The target is the PTS system mannose-specific transporter subunit IIBCA from Lactobacillaceae.

Target sequence: MSDNISEFISEKNIVLDLNALNQIDAIKKLAILLKENGYIDDALAFQSDVLEREKASTTGIGNELAIPHGKSKHVIRTTMMFARNEEGIEWNSLDGSKVKNIFLMAVSSEDKGNEHLKMLATLSGELMDDDFVEAIKKADSREKILKILQKRGNER

Starting minibinder sequence: MSILEIIYRLLRRFMPNDEELERIYREGKDNPDEIEDYIEEQEYELRRRNPRFFALIMMILREAKR

A model of the two together, with the target as the first chain:
């Protein structure tokens, strides 16, 4: 039994045309959107926190997927974003693939209920489901992505 | 929800009926070190059978220690 990813991600945080040049640019563009949407108070500082976490170990988990994340004092409200980049981005992924599908997690450092672990575990449970991953990779509209995230009612 | 419970629920989905995992969860005190050690002992089989699962679970375990 797990929580539903749609609880962590709103429609405005689904971006299908990121147009990022590389990993640093992708995280920067997503941080800017998070600031515009009121989730963080400093886009460059949050970007730095995410990139610093990335140095410890890659979040490129294979199959064109990455799950960059940062626990940061600059996060006002914990949230998740989904983004797609048409061009593959080098992410030092475990299977050597370039990343096109990104789940970014922004976690407030003030969260005391292990919210970041809950979000990561919930997302991980879905990302281990090949049918979920293939559905995400094939979806070509924000509405299709949202529907896939919401159709978890009959999941385990 | 405790750190140990979060990790255990995910592991149980992909390692059902694992008696050692059940023991570690039952006897743990919100300390994922024993689960991490156990998963590392299973590393060869987990990497071979489901490398994405292994990567994700190790990521969660590492974040739990931060």
């Amino acid at each position: 039994m797990s929580d539903n990813i749609s609880e962590f991600i709103s429609e405005k945080n689904i971006v299908l045309d990121l147009n990022a040049l590389n990993q640093i640019d992708a995280i920067k563009k997503l941080a800017i959107l998070l600031k515009e949407n009121g989730y963080i108070d400093d886009a460059l500082a949050f970007q730095s926190d995410v990139l610093e976490r990335e140095k410890a170990s890659t979040t490129g988990i294979g199959n064109e997927l990455a799950i960059p994340h940062g626990k940061s004092k600059h996060v006002i409200r914990t949230t998740m974003m989904f983004a797609r980049n048409e061009e593959g981005i080098e992410w030092n992924s475990l299977d050597g693939s370039k990343v096109k599908n990104i789940f970014l997690m922004a976690v407030s450092s003030e969260d005391k209920g292990n919210e970041h672990l809950k979000m990561l575990a919930t997302l991980s449970g879905e990302l281990m489901d090949d049918d979920f991953v293939e559905a995400i990779k094939k979806a070509d509209s924000r509405e299709k992505i949202l529907k896939i995230l919401q159709k978890r009612g009959n999941e385990r | 929800m405790s750190i140990l419970e979060i990790i255990y629920r995910l592991l149980r989905r992909f390692m059902p009926n694992d008696e050692e995992l059940e023991r570690i969860y039952r006897e743990g005190k919100d300390n994922p070190d024993e689960i991490e050690d156990y998963i590392e002992e299973q590393e060869y089989e987990l990497r071979r059978r489901n490398p994405r699962f292994f990567a994700l679970i190790m990521m969660i375990l590492r974040e739990a220690k931060r």

The structures and binding effects described here all come from computational prediction rather than measurement.

With I3L and I60L, the modelled complex seems about as tightly bound as before. On the binder's first helix, Leu3 still lies against target Leu117 but loses the contact that isoleucine makes with Asn114. On the fourth helix, Leu60 meets target Leu120 and Ala121, as its predecessor does. Both replacements preserve size and hydrophobicity, which may explain why the shifts in packing have little net effect. The starting sequence remains the working design.

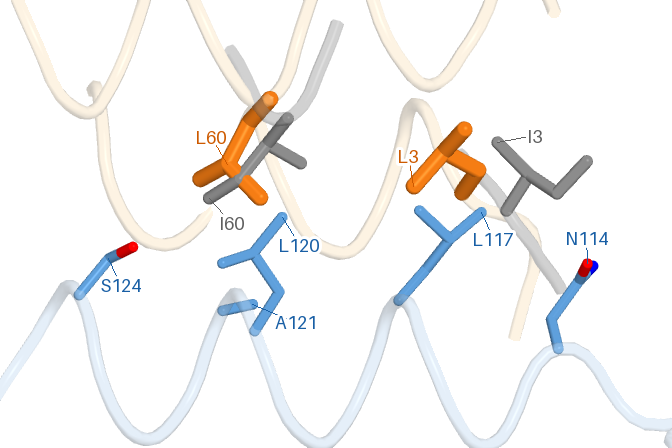
I60L and I3L near target Asn114, Leu117, Leu120 and Ala121, with old side chains in gray, new ones in orange and target residues in blue. Only one of the repeated predictions is pictured each time, with dashes for its possible hydrogen bonds; the text follows the consensus of the predictions, so the two can differ.

For I6G with E63K, the prediction, in short, is far worse binding. In the working design, binder Ile6 rests on target Leu117 and Lys118, while binder Glu63 forms a salt bridge with target Arg53 and a hydrogen bond with His69. The variant cannot be placed reliably on the target, so its contacts are unknown. Glycine plausibly removes packing and destabilizes the helix, and lysine would bring a positive charge toward Arg53. Neither replacement is kept.

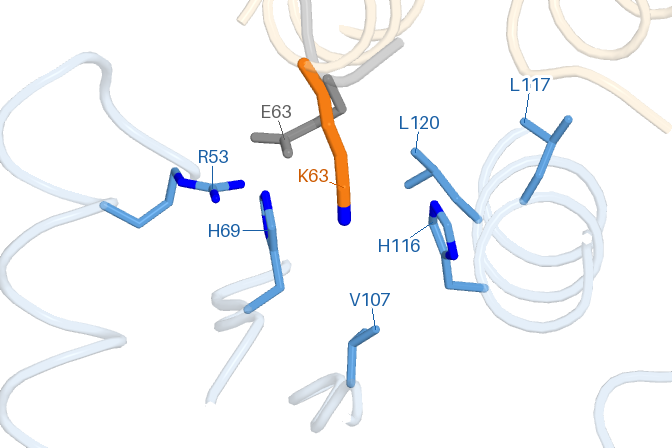
E63K with target Arg53, His69, His116 and Leu120.

The binder is next altered by I3V and I6M, and its predicted grip on the target tightens. The smaller Val3 retains target Leu117 and gives up Asn114, while binder position 6 shifts from target Leu117 and Lys118 to Ala121. Flexible, unbranched methionine may settle against this target helix more easily than isoleucine, although its effect cannot be separated from that of valine. Both replacements enter the working design.

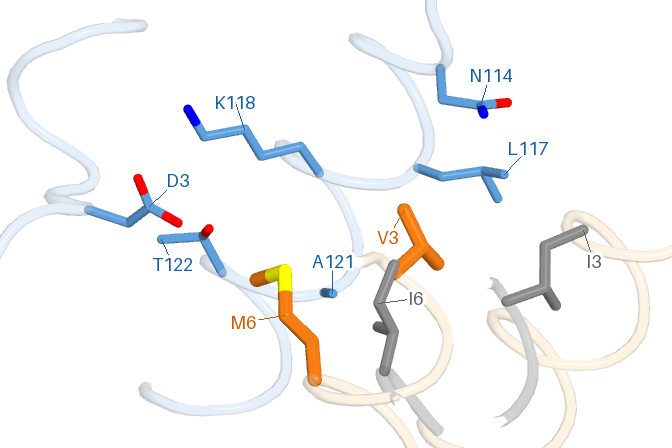
I6M and I3V with target Asn114, Leu117, Lys118 and Ala121.

Compared with the working design, the computed outcome for R13F and R52Y is a large loss. Binder Arg13 only grazes target Gly125, Met128 and Asp129. Binder Arg52, on the fourth helix, is more engaged: it lies against target Ile61, hydrogen-bonds to the backbone of Leu127 and pairs with Asp130. The aromatic replacements remove both positive charges, but without a dependable model of the complex the cause remains open. They are discarded.

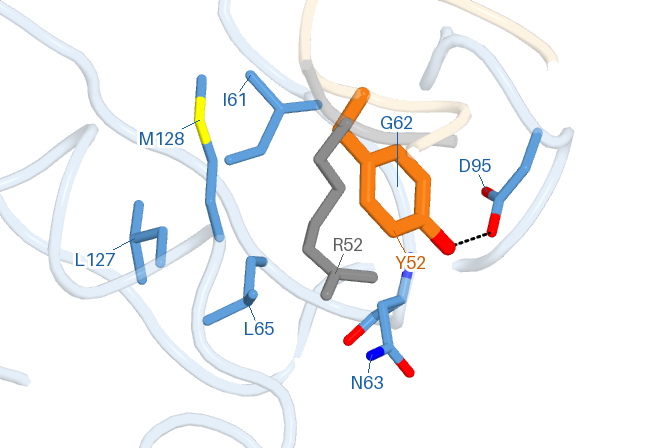
R52Y with target Ile61, Gly62, Asn63 and Leu127.

The design carrying R13Y, R52V and E63D is predicted to be strongly affinity-reducing. Again no trustworthy bound arrangement emerges. Valine cannot reproduce the reach or polar bonds of binder Arg52, and aspartate shortens binder Glu63, which at this stage leans on target Leu120. Either change, or the loss of binder Arg13, could be responsible, and the working design stands.

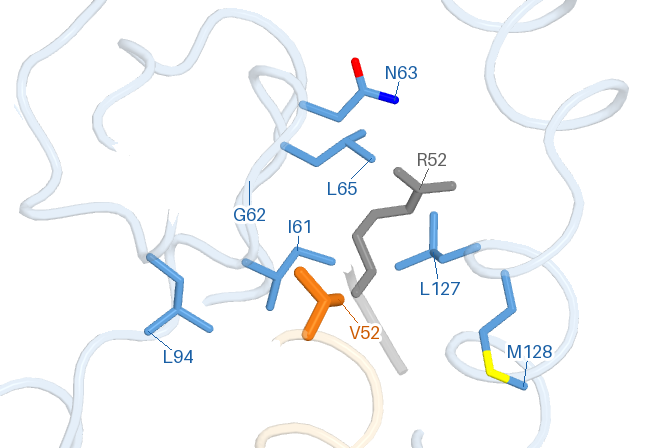
R52V with target Ile61, Leu65, Leu127 and Met128.

With Q42N and R52E, the complex is predicted to be far more loosely bound. Binder Gln42, on the third helix, has no persistent contact with the target, which points to position 52 as the likelier cause. Glutamate there would confront target Asp130 with a like charge where arginine supplies a salt bridge. This is an inference from the earlier structure, since the variant's placement is uncertain. Both replacements are dropped.

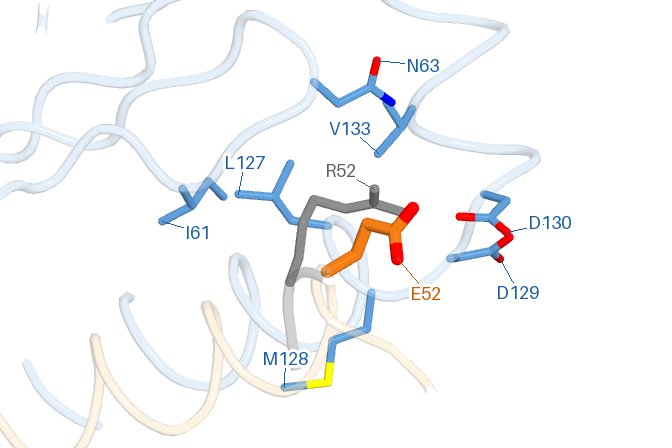
R52E with target Ile61, Leu127, Asp129 and Asp130.

In brief, L10Q, M59F and I60N are expected to worsen binding. Binder Phe59 keeps target Ile67 but loses the contacts of methionine with Thr59 and Leu120. Binder Asn60 stays against target Leu120 and exchanges its other packing for hydrogen bonds to Ser124 and the Ala121 backbone, while binder Gln10 settles on target Met128, which leucine only brushes. The new hydrogen bonds may not repay the cost of withdrawing polar groups from water onto a largely hydrophobic surface. None of these changes is retained.

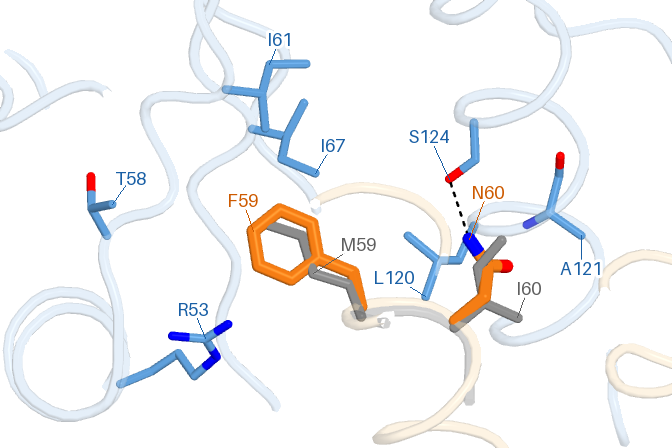
M59F and I60N with target Ile67, Leu120, Ala121 and Ser124.

When the binder is altered by R52F and F53N, its modelled grip tightens. Phe52 gives up the polar bonds of arginine and lies across the target loop residues Ile61, Gly62, Asn63 and Leu65, as well as Leu127 on the nearby helix. Binder Asn53 maintains the contact with target Met128, and binder Glu63 regains its hydrogen bond to target His69. Broad ring packing may outweigh the lost salt bridge to target Asp130, but the gain belongs to the two replacements together. Both are carried forward.

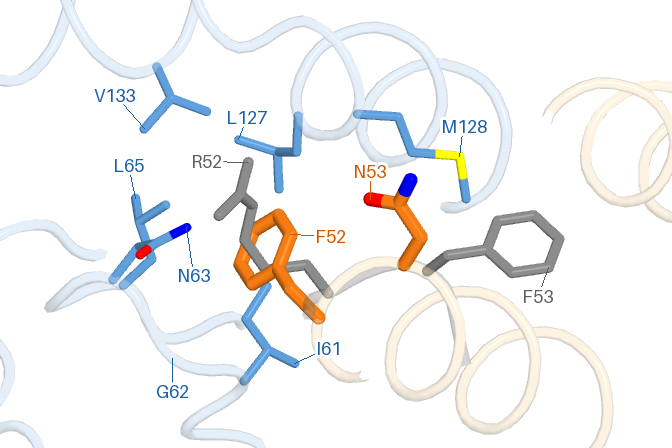
R52F and F53N with target Ile61, Gly62, Asn63, Leu65, Leu127 and Met128.

Against this working design, the predicted outcome for R13Y, F52Y and I57L is a large loss. Before the change, binder Arg13 hydrogen-bonds to the backbone of target Gly125, and binder Ile57 touches target Met128. The variant yields no reliable binding geometry. Tyr13 may forfeit that bond, and the hydroxyl of Tyr52 may be hard to accommodate where phenylalanine fits. Because both designs with Tyr52 also lack Arg13, these explanations cannot be distinguished. The variant is set aside.

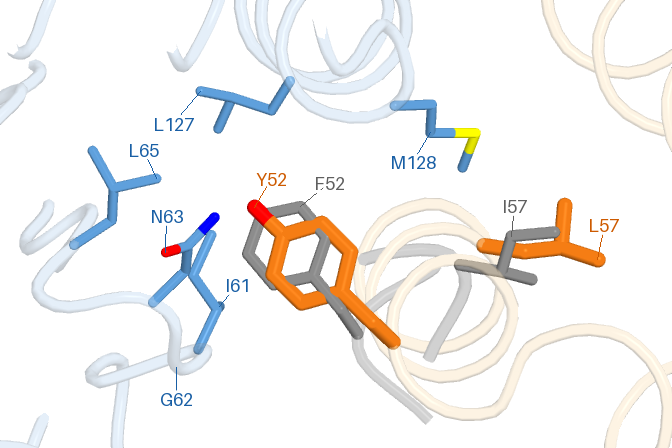
F52Y and I57L with target Ile61, Leu65, Leu127 and Met128.

The combination of R13A, A64S and R66E is classed by prediction as strongly affinity-reducing. Binder Ala13 loses the hydrogen bond to target Gly125 and finds no lasting substitute, whereas binder Ser64 still touches target Leu117. At the binder's C-terminus, Glu66 removes a positive charge near target Arg53 but forms no stable pairing with it. The lost backbone bond is the most visible explanation, though a polar serine against leucine may contribute. The working design is unchanged.

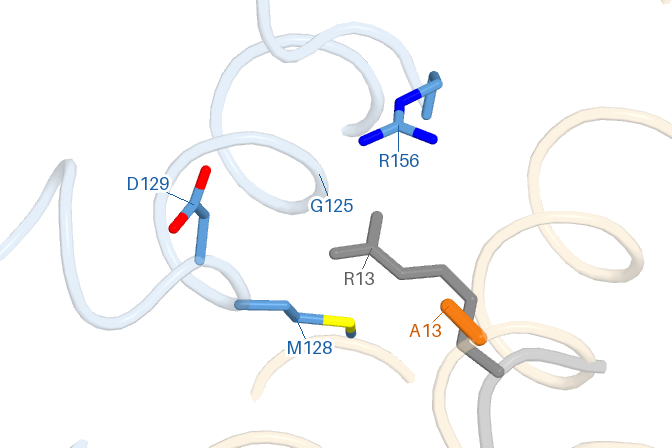
R13A with target Gly125, Met128 and Asp129.

With M6L and A64V, the modelled complex seems more loosely bound. Binder Leu6 meets target Lys118 and Ala121, as methionine now does, and binder Val64 meets target Leu117, as alanine does. The contacts therefore do not explain the loss. Branched side chains might fit less comfortably, and valine favors a helix less than alanine does. Neither is adopted.

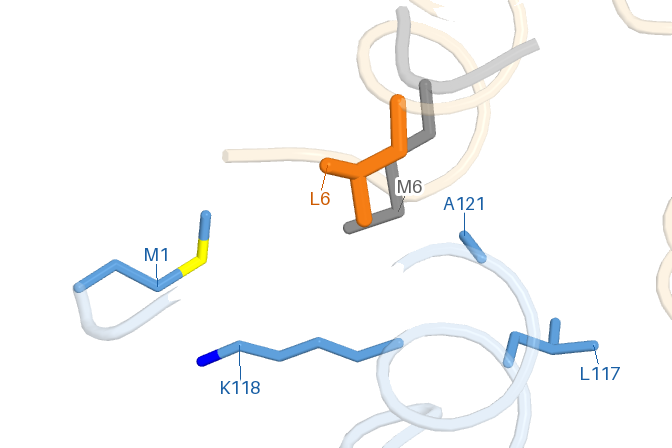
M6L with target Leu117, Lys118 and Ala121.

The short verdict on F14W with E63K is much worse predicted binding. Binder Phe14 has no consistent partner in the working design, while binder Glu63 engages target Arg53, His69 and Leu120. No credible complex is obtained for the variant. Both designs containing Lys63 fare this way, which suggests that charge reversal beside target Arg53 is harmful, although the bulk of tryptophan may also matter. Both replacements are rejected.

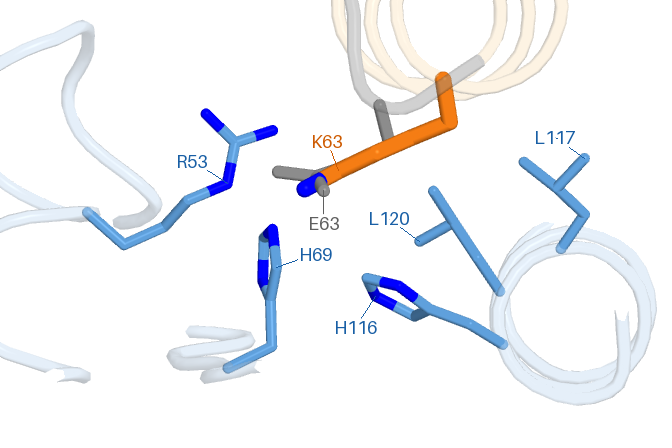
E63K with target Arg53, His69, Leu117 and Leu120.

The binder is altered by R13M and M59R, and its computed grip loosens greatly. Met13 rests on target Met128 but cannot supply the hydrogen bond that arginine makes to Gly125. Binder Arg59 gains hydrogen bonds to target Ser57, His69 and the Thr58 backbone, at the expense of packing against Thr59 and Ile67. It also brings a positive charge into the vicinity of target Arg53. Additional hydrogen bonds thus appear insufficient to offset what is lost, and the working design keeps Arg13 and Met59.

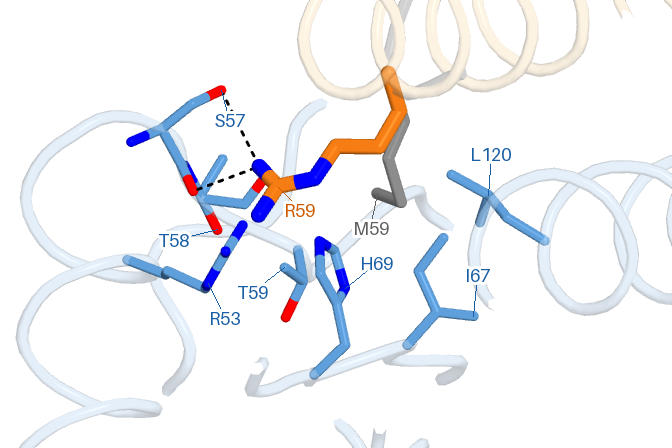
M59R with target Arg53, Ser57, Thr58, Ile67 and His69.

Relative to the working design, the predicted outcome for M1P, P32L and E36A is a gain. Binder Pro1, like methionine, only skims target Lys118, and positions 32 and 36 on the third helix have no sustained target contact before or after. Elsewhere, binder Val3 picks up target Lys118 and binder Leu10 picks up target Ala121. The effect may be indirect: leucine and alanine both suit helices, and removing a helical proline could steady the fold that presents the binding face. All three replacements join the working design.

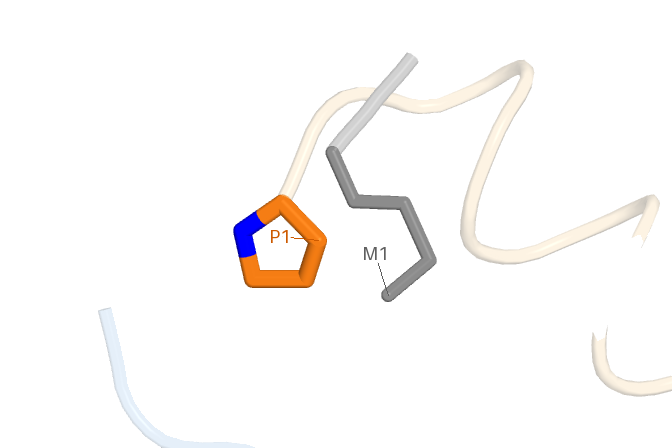
M1P on the binder, with no target residue near enough to be drawn.

The design with R9E and L10G is computed to be strongly affinity-reducing. Binder position 9 has no steady partner with either side chain, but Leu10 covers target Ala121 and Met128, and glycine leaves only a faint contact with the latter. Other first-helix interactions also disappear, including the bond from binder Arg13 to target Gly125. Glycine may both leave a gap and loosen the helix, with an unknown contribution from the charge reversal. The pair is not kept.

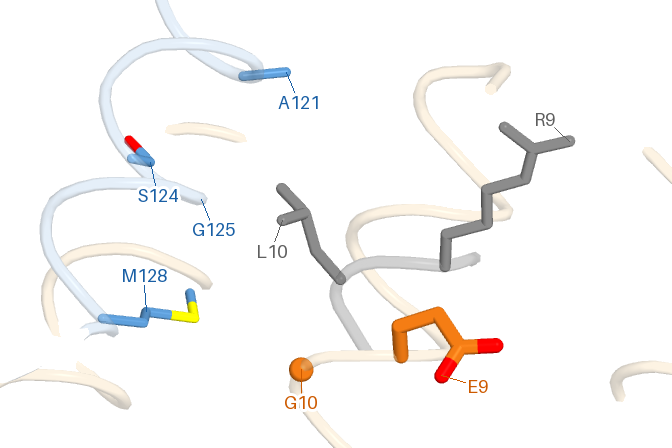
L10G and R9E with target Ala121, Ser124, Gly125 and Met128.

With L10G and F14I, the predicted complex seems far more loosely bound. Binder Gly10 again scarcely reaches target Met128, and Ile14 loses the marginal contact of phenylalanine with that residue. Binder Val3 parts from target Asn114 and Lys118, and binder Met6 also leaves Lys118. A large loss with two different accompanying replacements strengthens the inference that Leu10 helps seat the first helix. The working design stays as it is.

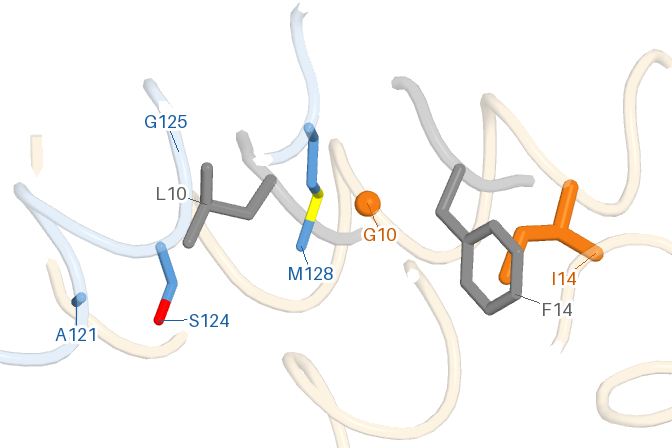
L10G and F14I with target Ala121, Gly125 and Met128.

For F14L and N53F, the expectation, put briefly, is much worse binding. Binder Phe53 touches target Met128 just as asparagine does, Leu14 has no stable target contact, and binder Leu10 loses target Ala121. These modest differences hardly account for the size of the loss. Restoring the original phenylalanine might disturb packing between the binder's helices, but the accompanying F14L prevents a firm conclusion. Phe14 and Asn53 remain.

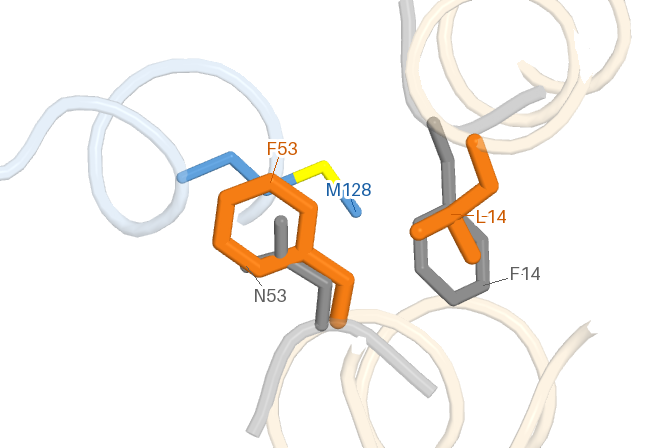
N53F and F14L with target Met128.

Altering the binder by M6Q, E41R and R66Q loosens its predicted grip. Gln6 retains target Ala121 but loses Lys118, and packing by binder Val3, Leu10 and Arg13 also thins. Neither Arg41 on the third helix nor the terminal Gln66 holds a target contact. Glutamine resembles methionine in length, so its polarity may be the difficulty, and removing the like charge near target Arg53 does not rescue the combination. These replacements are left behind.

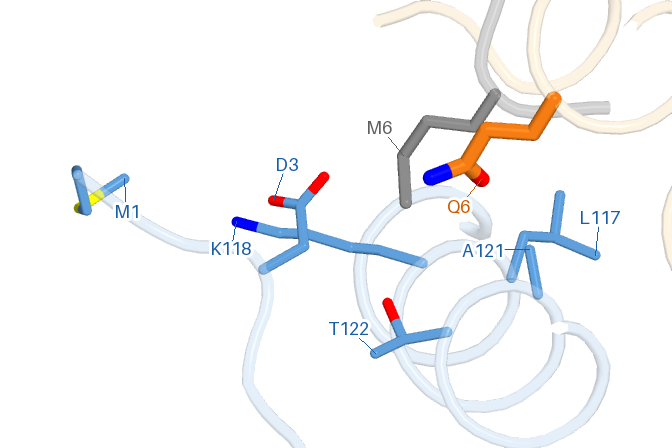
M6Q with target Leu117, Lys118 and Ala121.

With the working design as the reference, the computed outcome for A55F, E63D and R66Y is a loss. Binder Phe55 contacts target Leu94 where alanine contacts Ile61, and binder Met59 also loses Ile61. Binder Asp63 preserves the bonds to target Arg53 and His69 and adds a hydrogen bond to His116, while binder Tyr66 only brushes target Lys71. Since the polar interactions survive, disturbed packing around target Ile61 is a plausible cause, though no replacement is isolated. None is carried forward.

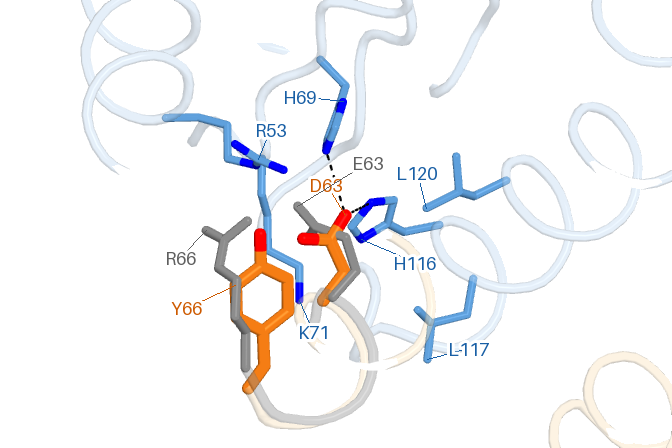
E63D and R66Y with target Arg53, His69, Lys71 and His116.

The best design overall carries M1P, I3V, I6M, P32L, E36A, R52F and F53N. It is predicted to bind far better than the starting sequence, and its interface is modelled with confidence.

Final sequence: PSVLEMIYRLLRRFMPNDEELERIYREGKDNLDEIADYIEEQEYELRRRNPFNFALIMMILREAKR

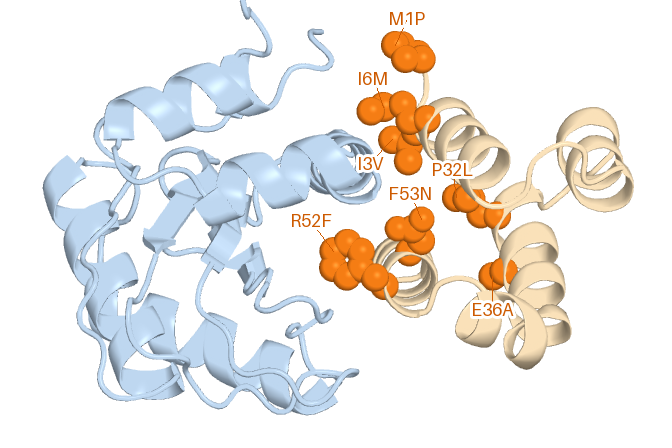
The whole final complex, with the target in pale blue, the binder in pale orange and side chains that differ from the start as orange spheres.

The predictions favor a binder that lays two largely hydrophobic helical faces against the target segment from Leu117 to Met128 and its neighboring loops. On the binder's first helix, they favor a compact hydrophobic residue at position 3, flexible methionine at 6 and leucine at 10, followed by Arg13 reaching the backbone of target Gly125. Every design that replaces Arg13 is predicted to bind far worse, although each carries other changes too.

On the fourth helix, the preferred arrangement is Phe52, accompanied by Asn53, between the target's Ile61 loop and Leu127. Binder Leu56, Met59 and Ile60 supply nonpolar packing, flanked by small alanines at 55 and 64, and an acidic residue at 63, glutamate in the best design, faces target Arg53 and His69. Helix-friendly residues away from the interface may also help. With the caution that all replacements are assessed in combination, the predictions disfavor glycine at binder positions 6 and 10, polar or charged substitutes within the hydrophobic face, added bulk at 55 and 64, a negative charge at 52 and a positive charge at 63.